The starting design is an 86-residue helical minibinder against mRNA-decapping enzyme subunit 1 from Schizosaccharomyces pombe.

Target sequence: MEDENILRNAVNLQVLKFHYPEIESIIDIASHVAVYQFDVGSQKWLKTSIEGTFFLVKDQRARVGYVILNRNSPENLYLFINHPSNVHLVDRYLIHRTENQHVVGLWMFDPNDMSRIFNIVKESLLR

Starting design: EPFWKRYRRRRAEFTIGVLVDELEDFVDKLEAAVAAGSPDAEIEAIIEDVYFIYRAIVAQLFQDNRRSLRRVLRLLNRLQRALDRL

Here is the predicted structure of the unmutated complex.
Amino acid sequence: MEDENILRNAVNLQVLKFHYPEIESIIDIASHVAVYQFDVGSQKWLKTSIEGTFFLVKDQRARVGYVILNRNSPENLYLFINHPSNVHLVDRYLIHRTENQHVVGLWMFDPNDMSRIFNIVKESLLR
Amino acid sequence: EPFWKRYRRRRAEFTIGVLVDELEDFVDKLEAAVAAGSPDAEIEAIIEDVYFIYRAIVAQLFQDNRRSLRRVLRLLNRLQRALDRL
């Protein structure tokens, strides 16, 4: 119940800090996300190898970002979201235009997570 | 071979309880390697496996399992103490 949620948050945060010591807190979680990249040449979403638990996080510099702890290989994904205009909802994707001008599509297996995470990202960046 | 390859090959066998047992085994190995002054490469390989086992556990934490959470937290404390000795 409440004790269990505190324990779960403690475990999740410690695991994140193992990989990324600068992470300060977890803002929200999506249980299962697959990562796509939009290929301009083919005009198609190409599935990457990154798929796993999604964590919306804040680091020690108050930067907002997300981590996907990949269940397919050791390679994780950690990206920052620098401005609310860099995220959009299009079809089934939470879309993130990165600093490199790459377009990442976050496919959240639970569609309720898509809208919730989008709104929380917007709110977190306005603070 | 690294743990993530064994995990991928036999994913259905790795329930939360099995994963926590594996975690404990690798934390045991890490503690022993640190105490023995094992080569850095050996210690780093154990740490990489521990990191992946934790990720596999996190993926299943949405399933209610208070017993496993308490075990994982105790293992996190042991891991931290072992790392502090490096």
């Amino acid at each position: 119940m409440e004790d269990e949620n505190i324990l779960r948050n403690a475990v999740n945060l410690q695991v994140l800090k193992f990989h990324y010591p600068e992470i300060e807190s977890i803002i929200d979680i999506a249980s299962h996300v697959a990562v796509y990249q939009f290929d301009v040449g083919s005009q198609k979403w190409l599935k990457t190898s990154i798929e796993g638990t999604f964590f919306l996080v804040k680091d020690q510099r108050a930067r907002v970002g997300y981590v996907i702890l990949n269940r397919n290989s050791p390679e994780n994904l950690y990206l920052f979201i620098n401005h609310p205009s860099n995220v959009h909802l299009v079809d089934r994707y939470l879309i993130h235009r990165t600093e490199n001008q790459h377009v990442v599509g976050l496919w959240m297996f639970d569609p309720n997570d898509m809208s919730r995470i989008f709104n929380i990202v917007k709110e977190s960046l306005l603070r | 071979e690294p743990f993530w390859k064994r995990y991928r090959r036999r994913r259905a066998e790795f329930t939360i309880g099995v994963l926590v047992d594996e975690l404990e085994d690798f934390v045991d190995k890490l503690e022993a390697a640190v105490a023995a002054g094992s080569p850095d490469a050996e210690i780093e390989a154990i740490i990489e496996d521990v990191y992946f086992i934790y990720r596999a556990i996190v993926a299943q934490l949405f399933q209610d399992n208070r017993r496993s959470l308490r075990r994982v937290l105790r293992l996190l404390n042991r891991l931290q103490r072992a790392l502090d000795r490096l």

Binder helices 3 and 4 lie against a target helix bearing Leu7, Val11, Val15 and Phe18. Binder Trp4, Arg11, Phe52 and Arg55 meet the target loop running from Arg71 to Asn76. All structures here are predicted, and each effect reflects a computed assessment of the interface rather than a measurement. Mutations are always in the binder, and their contact partners are in the target.

## Variant 1: L76Q/L79I

Leu76 rests on target Val11, Gln14 and Phe18, and Leu79 on Phe18. The variant scores level with the start, which remains the current lead. Gln76 gives up Val11, but both new residues still reach Phe18, which may be enough.

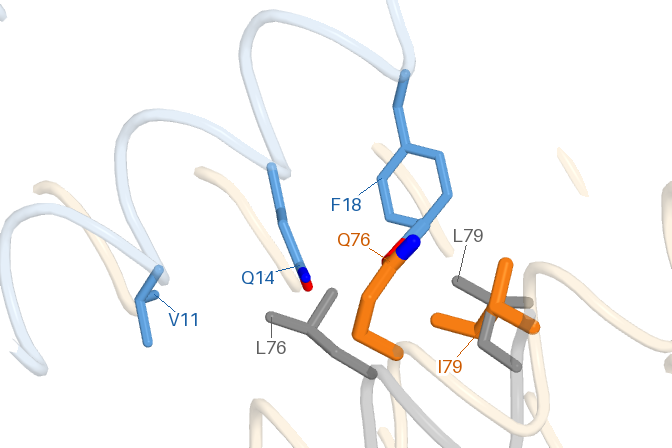
L76Q/L79I beside target Val11, Gln14 and Phe18, with old side chains gray, new ones orange and target residues blue. Here and below, any dashes link polar atoms that lie close in one sampled model; a bond that most other predictions lack is treated as absent in the text.

## Variant 2: W4I/Y51I

Trp4 lies against target Ser73 and Pro74, and Tyr51 against Phe18 and His19. The pair is computed to be unfavorable and is dropped. No reliable pose emerges, so contacts cannot explain the loss.

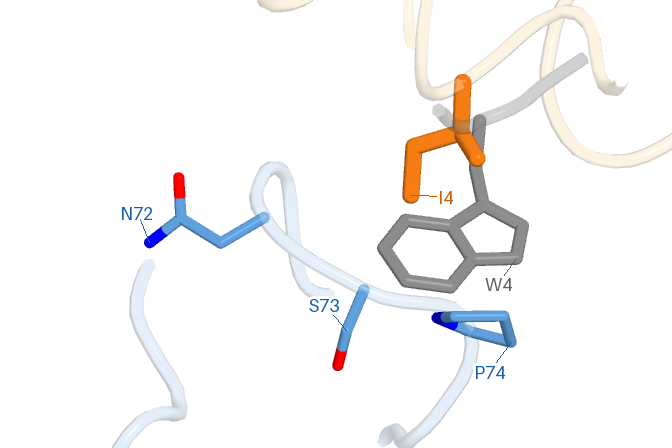
W4I near target Asn72, Ser73 and Pro74.

## Variant 3: Y51L/Y54L

Tyr51 covers target Phe18 and His19, while Tyr54 covers Val15 and Phe18. Replacing both brings a large predicted gain, and this becomes the current lead. Leu51 keeps both partners, Leu54 keeps Val15, and binder Arg55 gains a hydrogen bond to target His19. Leucines may fit this hydrophobic face better than bulky tyrosines, though neither mutation can be credited alone.

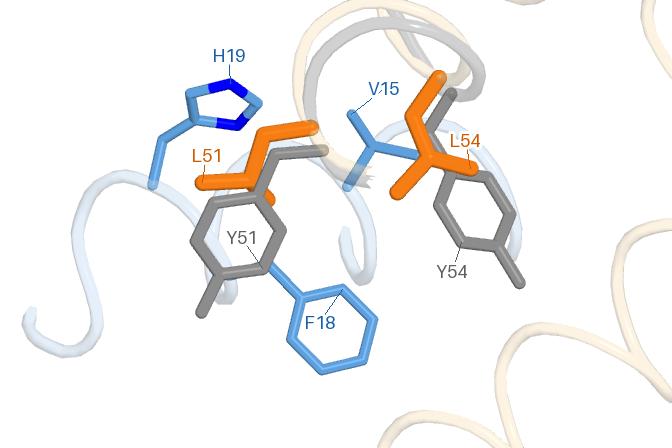
Y51L/Y54L against target Val15, Phe18 and His19.

## Variant 4: F62N/L79F

Phe62 contacts target Ile29 and Ser31, and Leu79 contacts Phe18. The prediction hardly moves, so neither mutation is kept. Phe79 stays on Phe18, while Asn62 only grazes Arg8 and Ser31, suggesting that the ring at 62 is dispensable.

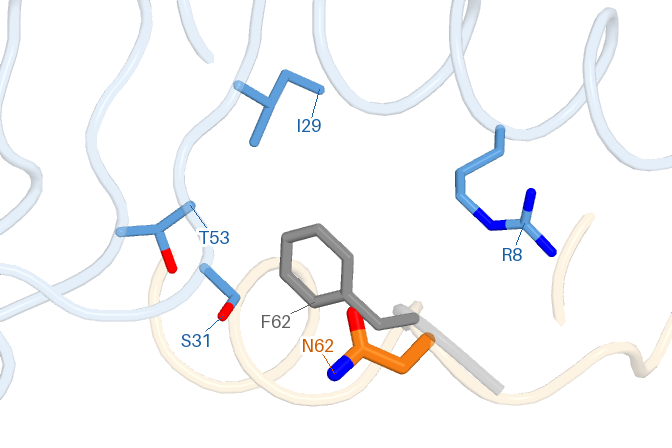
F62N with target Arg8, Ile29, Ser31 and Thr53.

## Variant 5: R55F/L61W

Arg55 hydrogen-bonds to target His19, Asn76 and the backbone of Asn70, Ser73 and Pro74. Leu61 touches Val11 and makes a backbone hydrogen bond to Arg8. This variant scores far below the current lead. Phe55 packs but makes none of arginine's hydrogen bonds, and Trp61 leaves Val11 for Ile29 and Ser31. Either ring may be too bulky for its site.

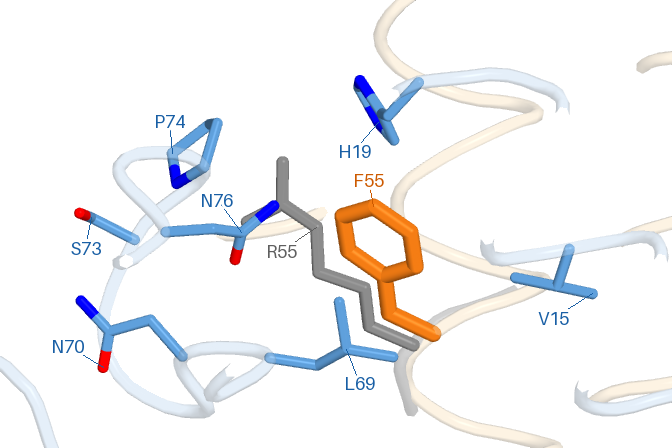
R55F among target His19, Leu69, Asn70, Ser73, Pro74 and Asn76.

## Variant 6: W4Q/F52Y/F62Y/D64N

Trp4 and Phe52 together cover the target loop from Arg71 to Pro74. Phe62 meets Ile29 and Ser31, and Asp64 sits near the like-charged Glu4. The result is a predicted loss, and the current lead stands. Tyr52 hydrogen-bonds to the Arg71 backbone and Asn64 makes a backbone bond to Arg8, but Gln4 and Tyr62 scarcely reach the target. Binder Arg55 also loses three hydrogen bonds, so a disturbed fit along the loop is one plausible cause.

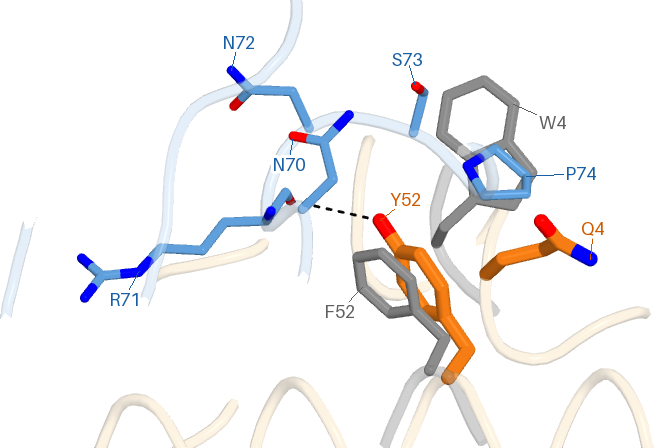
F52Y and W4Q along target Asn70 to Pro74.

## Variant 7: R55K/L79F

Arg55 bridges target His19 and the loop, while Leu79 leans on Phe18. The pair is computed to be slightly favorable and is carried forward. Lys55 loses the His19 hydrogen bond but keeps those to Asn76 and the three backbone sites, and Phe79 contacts Phe18. Lysine's compact ammonium group may suit the clustered carbonyls, although neither mutation is tested alone.

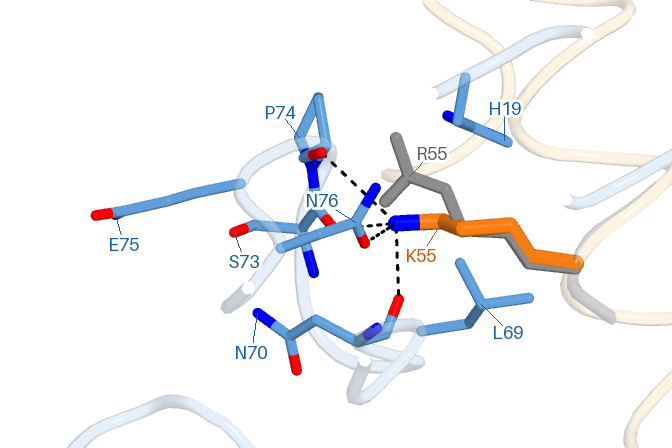
R55K with target His19, Leu69, Asn70 and Ser73 to Asn76.

## Variant 8: F62H/Q63K

Phe62 now only brushes target Arg8, to which Gln63 makes a backbone hydrogen bond. The variant scores alongside the current lead and is set aside. His62 takes over the backbone bond while Lys63 makes little contact, apparently an even trade.

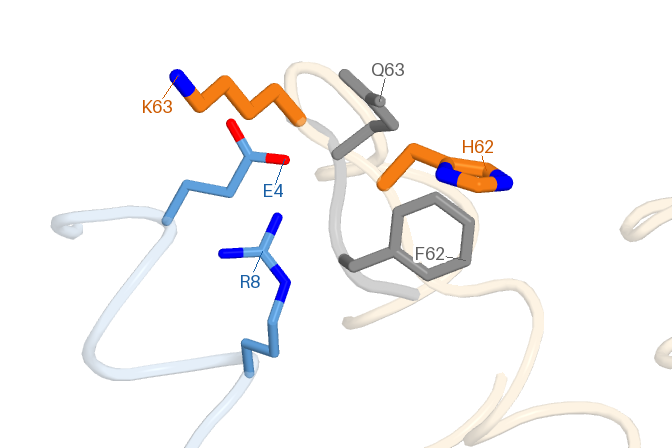
F62H/Q63K near target Glu4 and Arg8.

## Variant 9: V58H/L61D/L73M/Q80M

Val58 nestles among target Val15, Thr53 and Phe55, and Leu61 has its backbone bond to Arg8. Leu73 covers Leu7, Ala10 and Val11, and Gln80 touches Phe18. A large predicted loss rules this set out. Both methionines preserve the old contacts, but His58 leaves Val15 and hydrogen-bonds to Asn12 and Thr53, while Asp61 finds no stable partner. Polar groups at 58 and 61, facing a largely hydrophobic surface, are the likeliest problem.

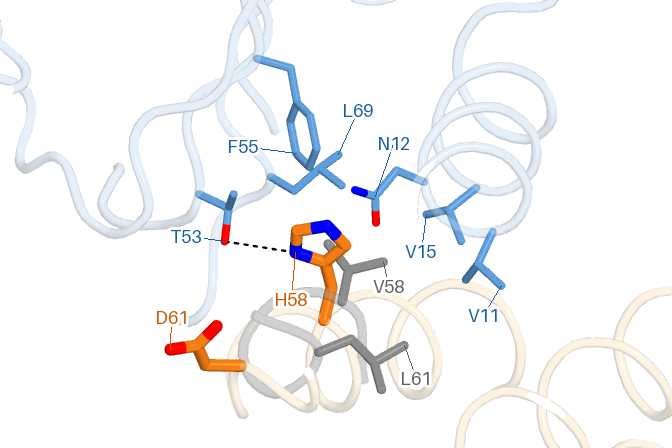
V58H and L61D facing target Val11, Asn12, Val15, Thr53 and Phe55.

## Variant 10: Q63Y/L73A

Gln63 has a backbone bond to target Arg8, and Leu73 spans Leu7, Ala10 and Val11. The change is computed to be neutral and is not kept. Ala73 makes only faint contact, but Tyr63 hydrogen-bonds to Ser31 and binder Phe62 regains its packing, which may compensate.

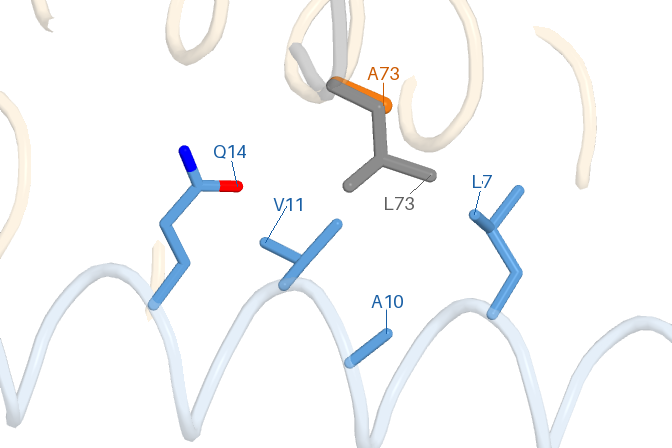
L73A opposite target Leu7, Ala10, Val11 and Gln14.

## Variant 11: R11Y/L54V

Arg11, in a binder loop, hydrogen-bonds to target Asn72 and the Arg71 backbone, while Leu54 sits on Val15. With no real predicted gain or loss, the current lead stays. Val54 still reaches Val15, and Tyr11 merely skims Arg71, so the arginine's bonds may contribute little.

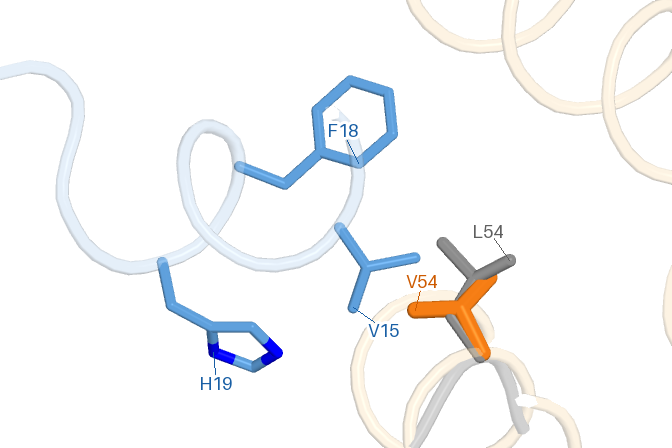
L54V beside target Val15, Phe18 and His19.

## Variant 12: F62N/D64A/N65G/L76Q

Phe62 grazes target Arg8, Asp64 and Asn65 lie by Glu4, and Leu76 contacts Val11, Gln14, Val15 and Phe18. The variant scores slightly above the current lead and replaces it. Gln76 adds a hydrogen bond to the Val11 backbone, while the other three new residues hardly touch the target. That bond and relief of the repulsion between binder Asp64 and target Glu4 may both help, though earlier variants with L76Q or D64N show no gain.

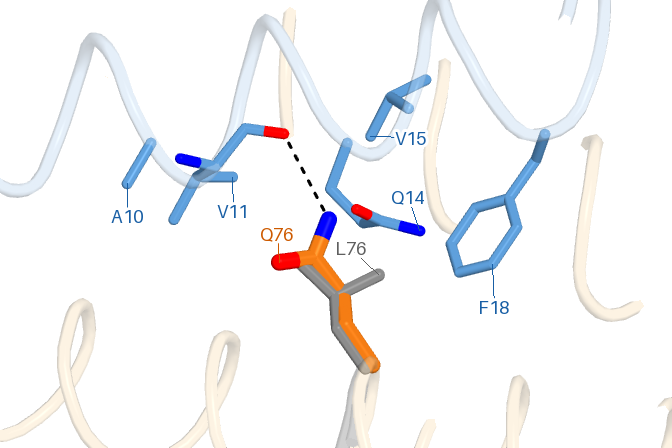
L76Q against target Val11, Gln14, Val15 and Phe18.

## Variant 13: F52T/Q76I/F79Y/Q80V

Phe52 lies on target Arg71 and Ser73. Gln76, Phe79 and Gln80 surround Phe18, with the glutamines hydrogen-bonding to the Val11 backbone and Gln14, respectively. The prediction is essentially unchanged, and the set is dropped. Thr52 loses contact and both hydrogen bonds go, yet Ile76, Tyr79 and Val80 all reach Phe18. Covering that ring may matter more than those bonds.

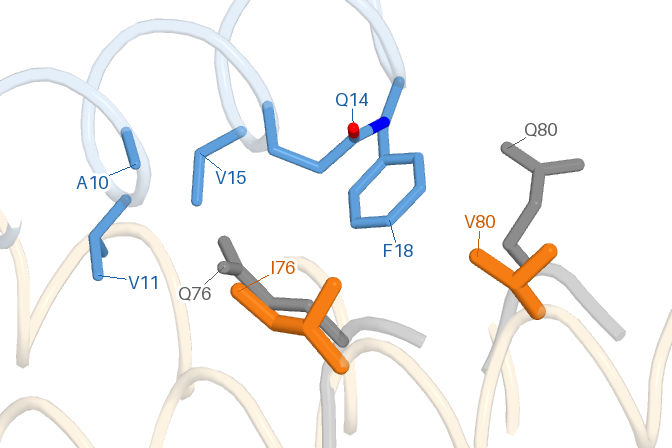
Q76I and Q80V near target Val11, Gln14 and Phe18.

## Variant 14: K55L/Q80V

Lys55 hydrogen-bonds to target Asn76 and the backbone of Asn70, Ser73 and Pro74, while Gln80 bonds to Gln14 and touches Phe18. This variant scores on a par with the current lead, which is retained. Leu55 packs against Leu69, Asn70 and Arg71, and Val80 stays on Phe18. Aliphatic packing can apparently replace the polar network, so lost hydrogen bonds alone are unlikely to explain R55F/L61W.

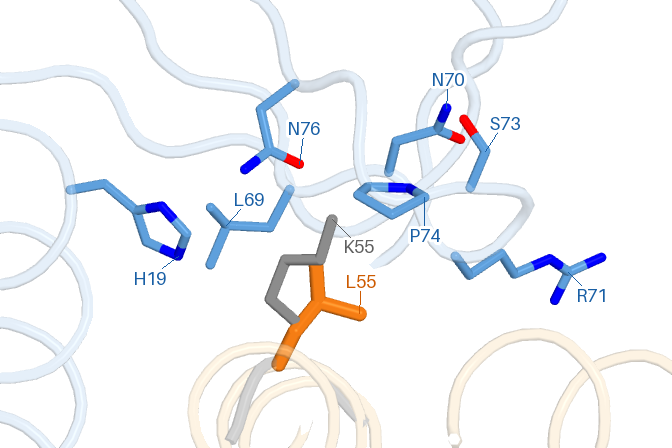
K55L among target His19, Leu69, Asn70, Arg71 and Asn76.

## The overall design

The best design is variant 12, which carries Y51L/Y54L/R55K/F62N/D64A/N65G/L76Q/L79F. It scores far above the start and has a confidently predicted interface.

Final sequence: EPFWKRYRRRRAEFTIGVLVDELEDFVDKLEAAVAAGSPDAEIEAIIEDVLFILKAIVAQLNQAGRRSLRRVLRLQNRFQRALDRL

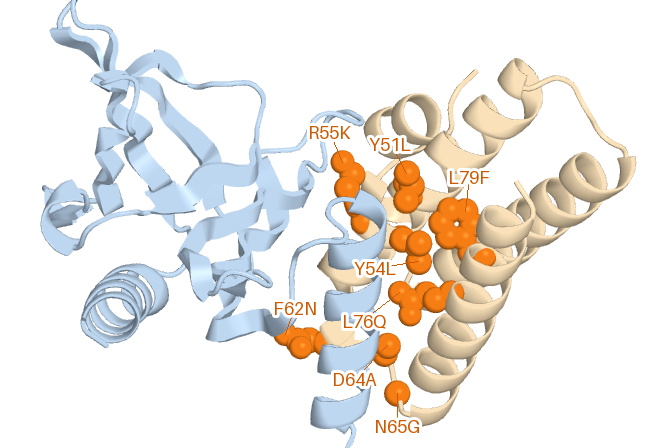
The final complex, with the target pale blue, the binder pale orange and side chains that differ from the start as orange spheres.

The predictions favor medium-sized hydrophobic side chains along the target's Val11, Val15 and Phe18 face. Binder Leu51 and Leu54 together give the largest gain, with Val58 and Leu61 continuing the stripe. Binder positions 76, 79 and 80 accept varied side chains that keep touching target Phe18. At the target loop, the predictions support keeping binder Trp4, with lysine, arginine or leucine at 55, while positions 62 and 63 are permissive.

The changes to avoid, each seen only in combination, are smaller replacements for binder Trp4, isoleucine at 51, aromatic rings at 55 and 61, and polar or charged residues at 58 and 61.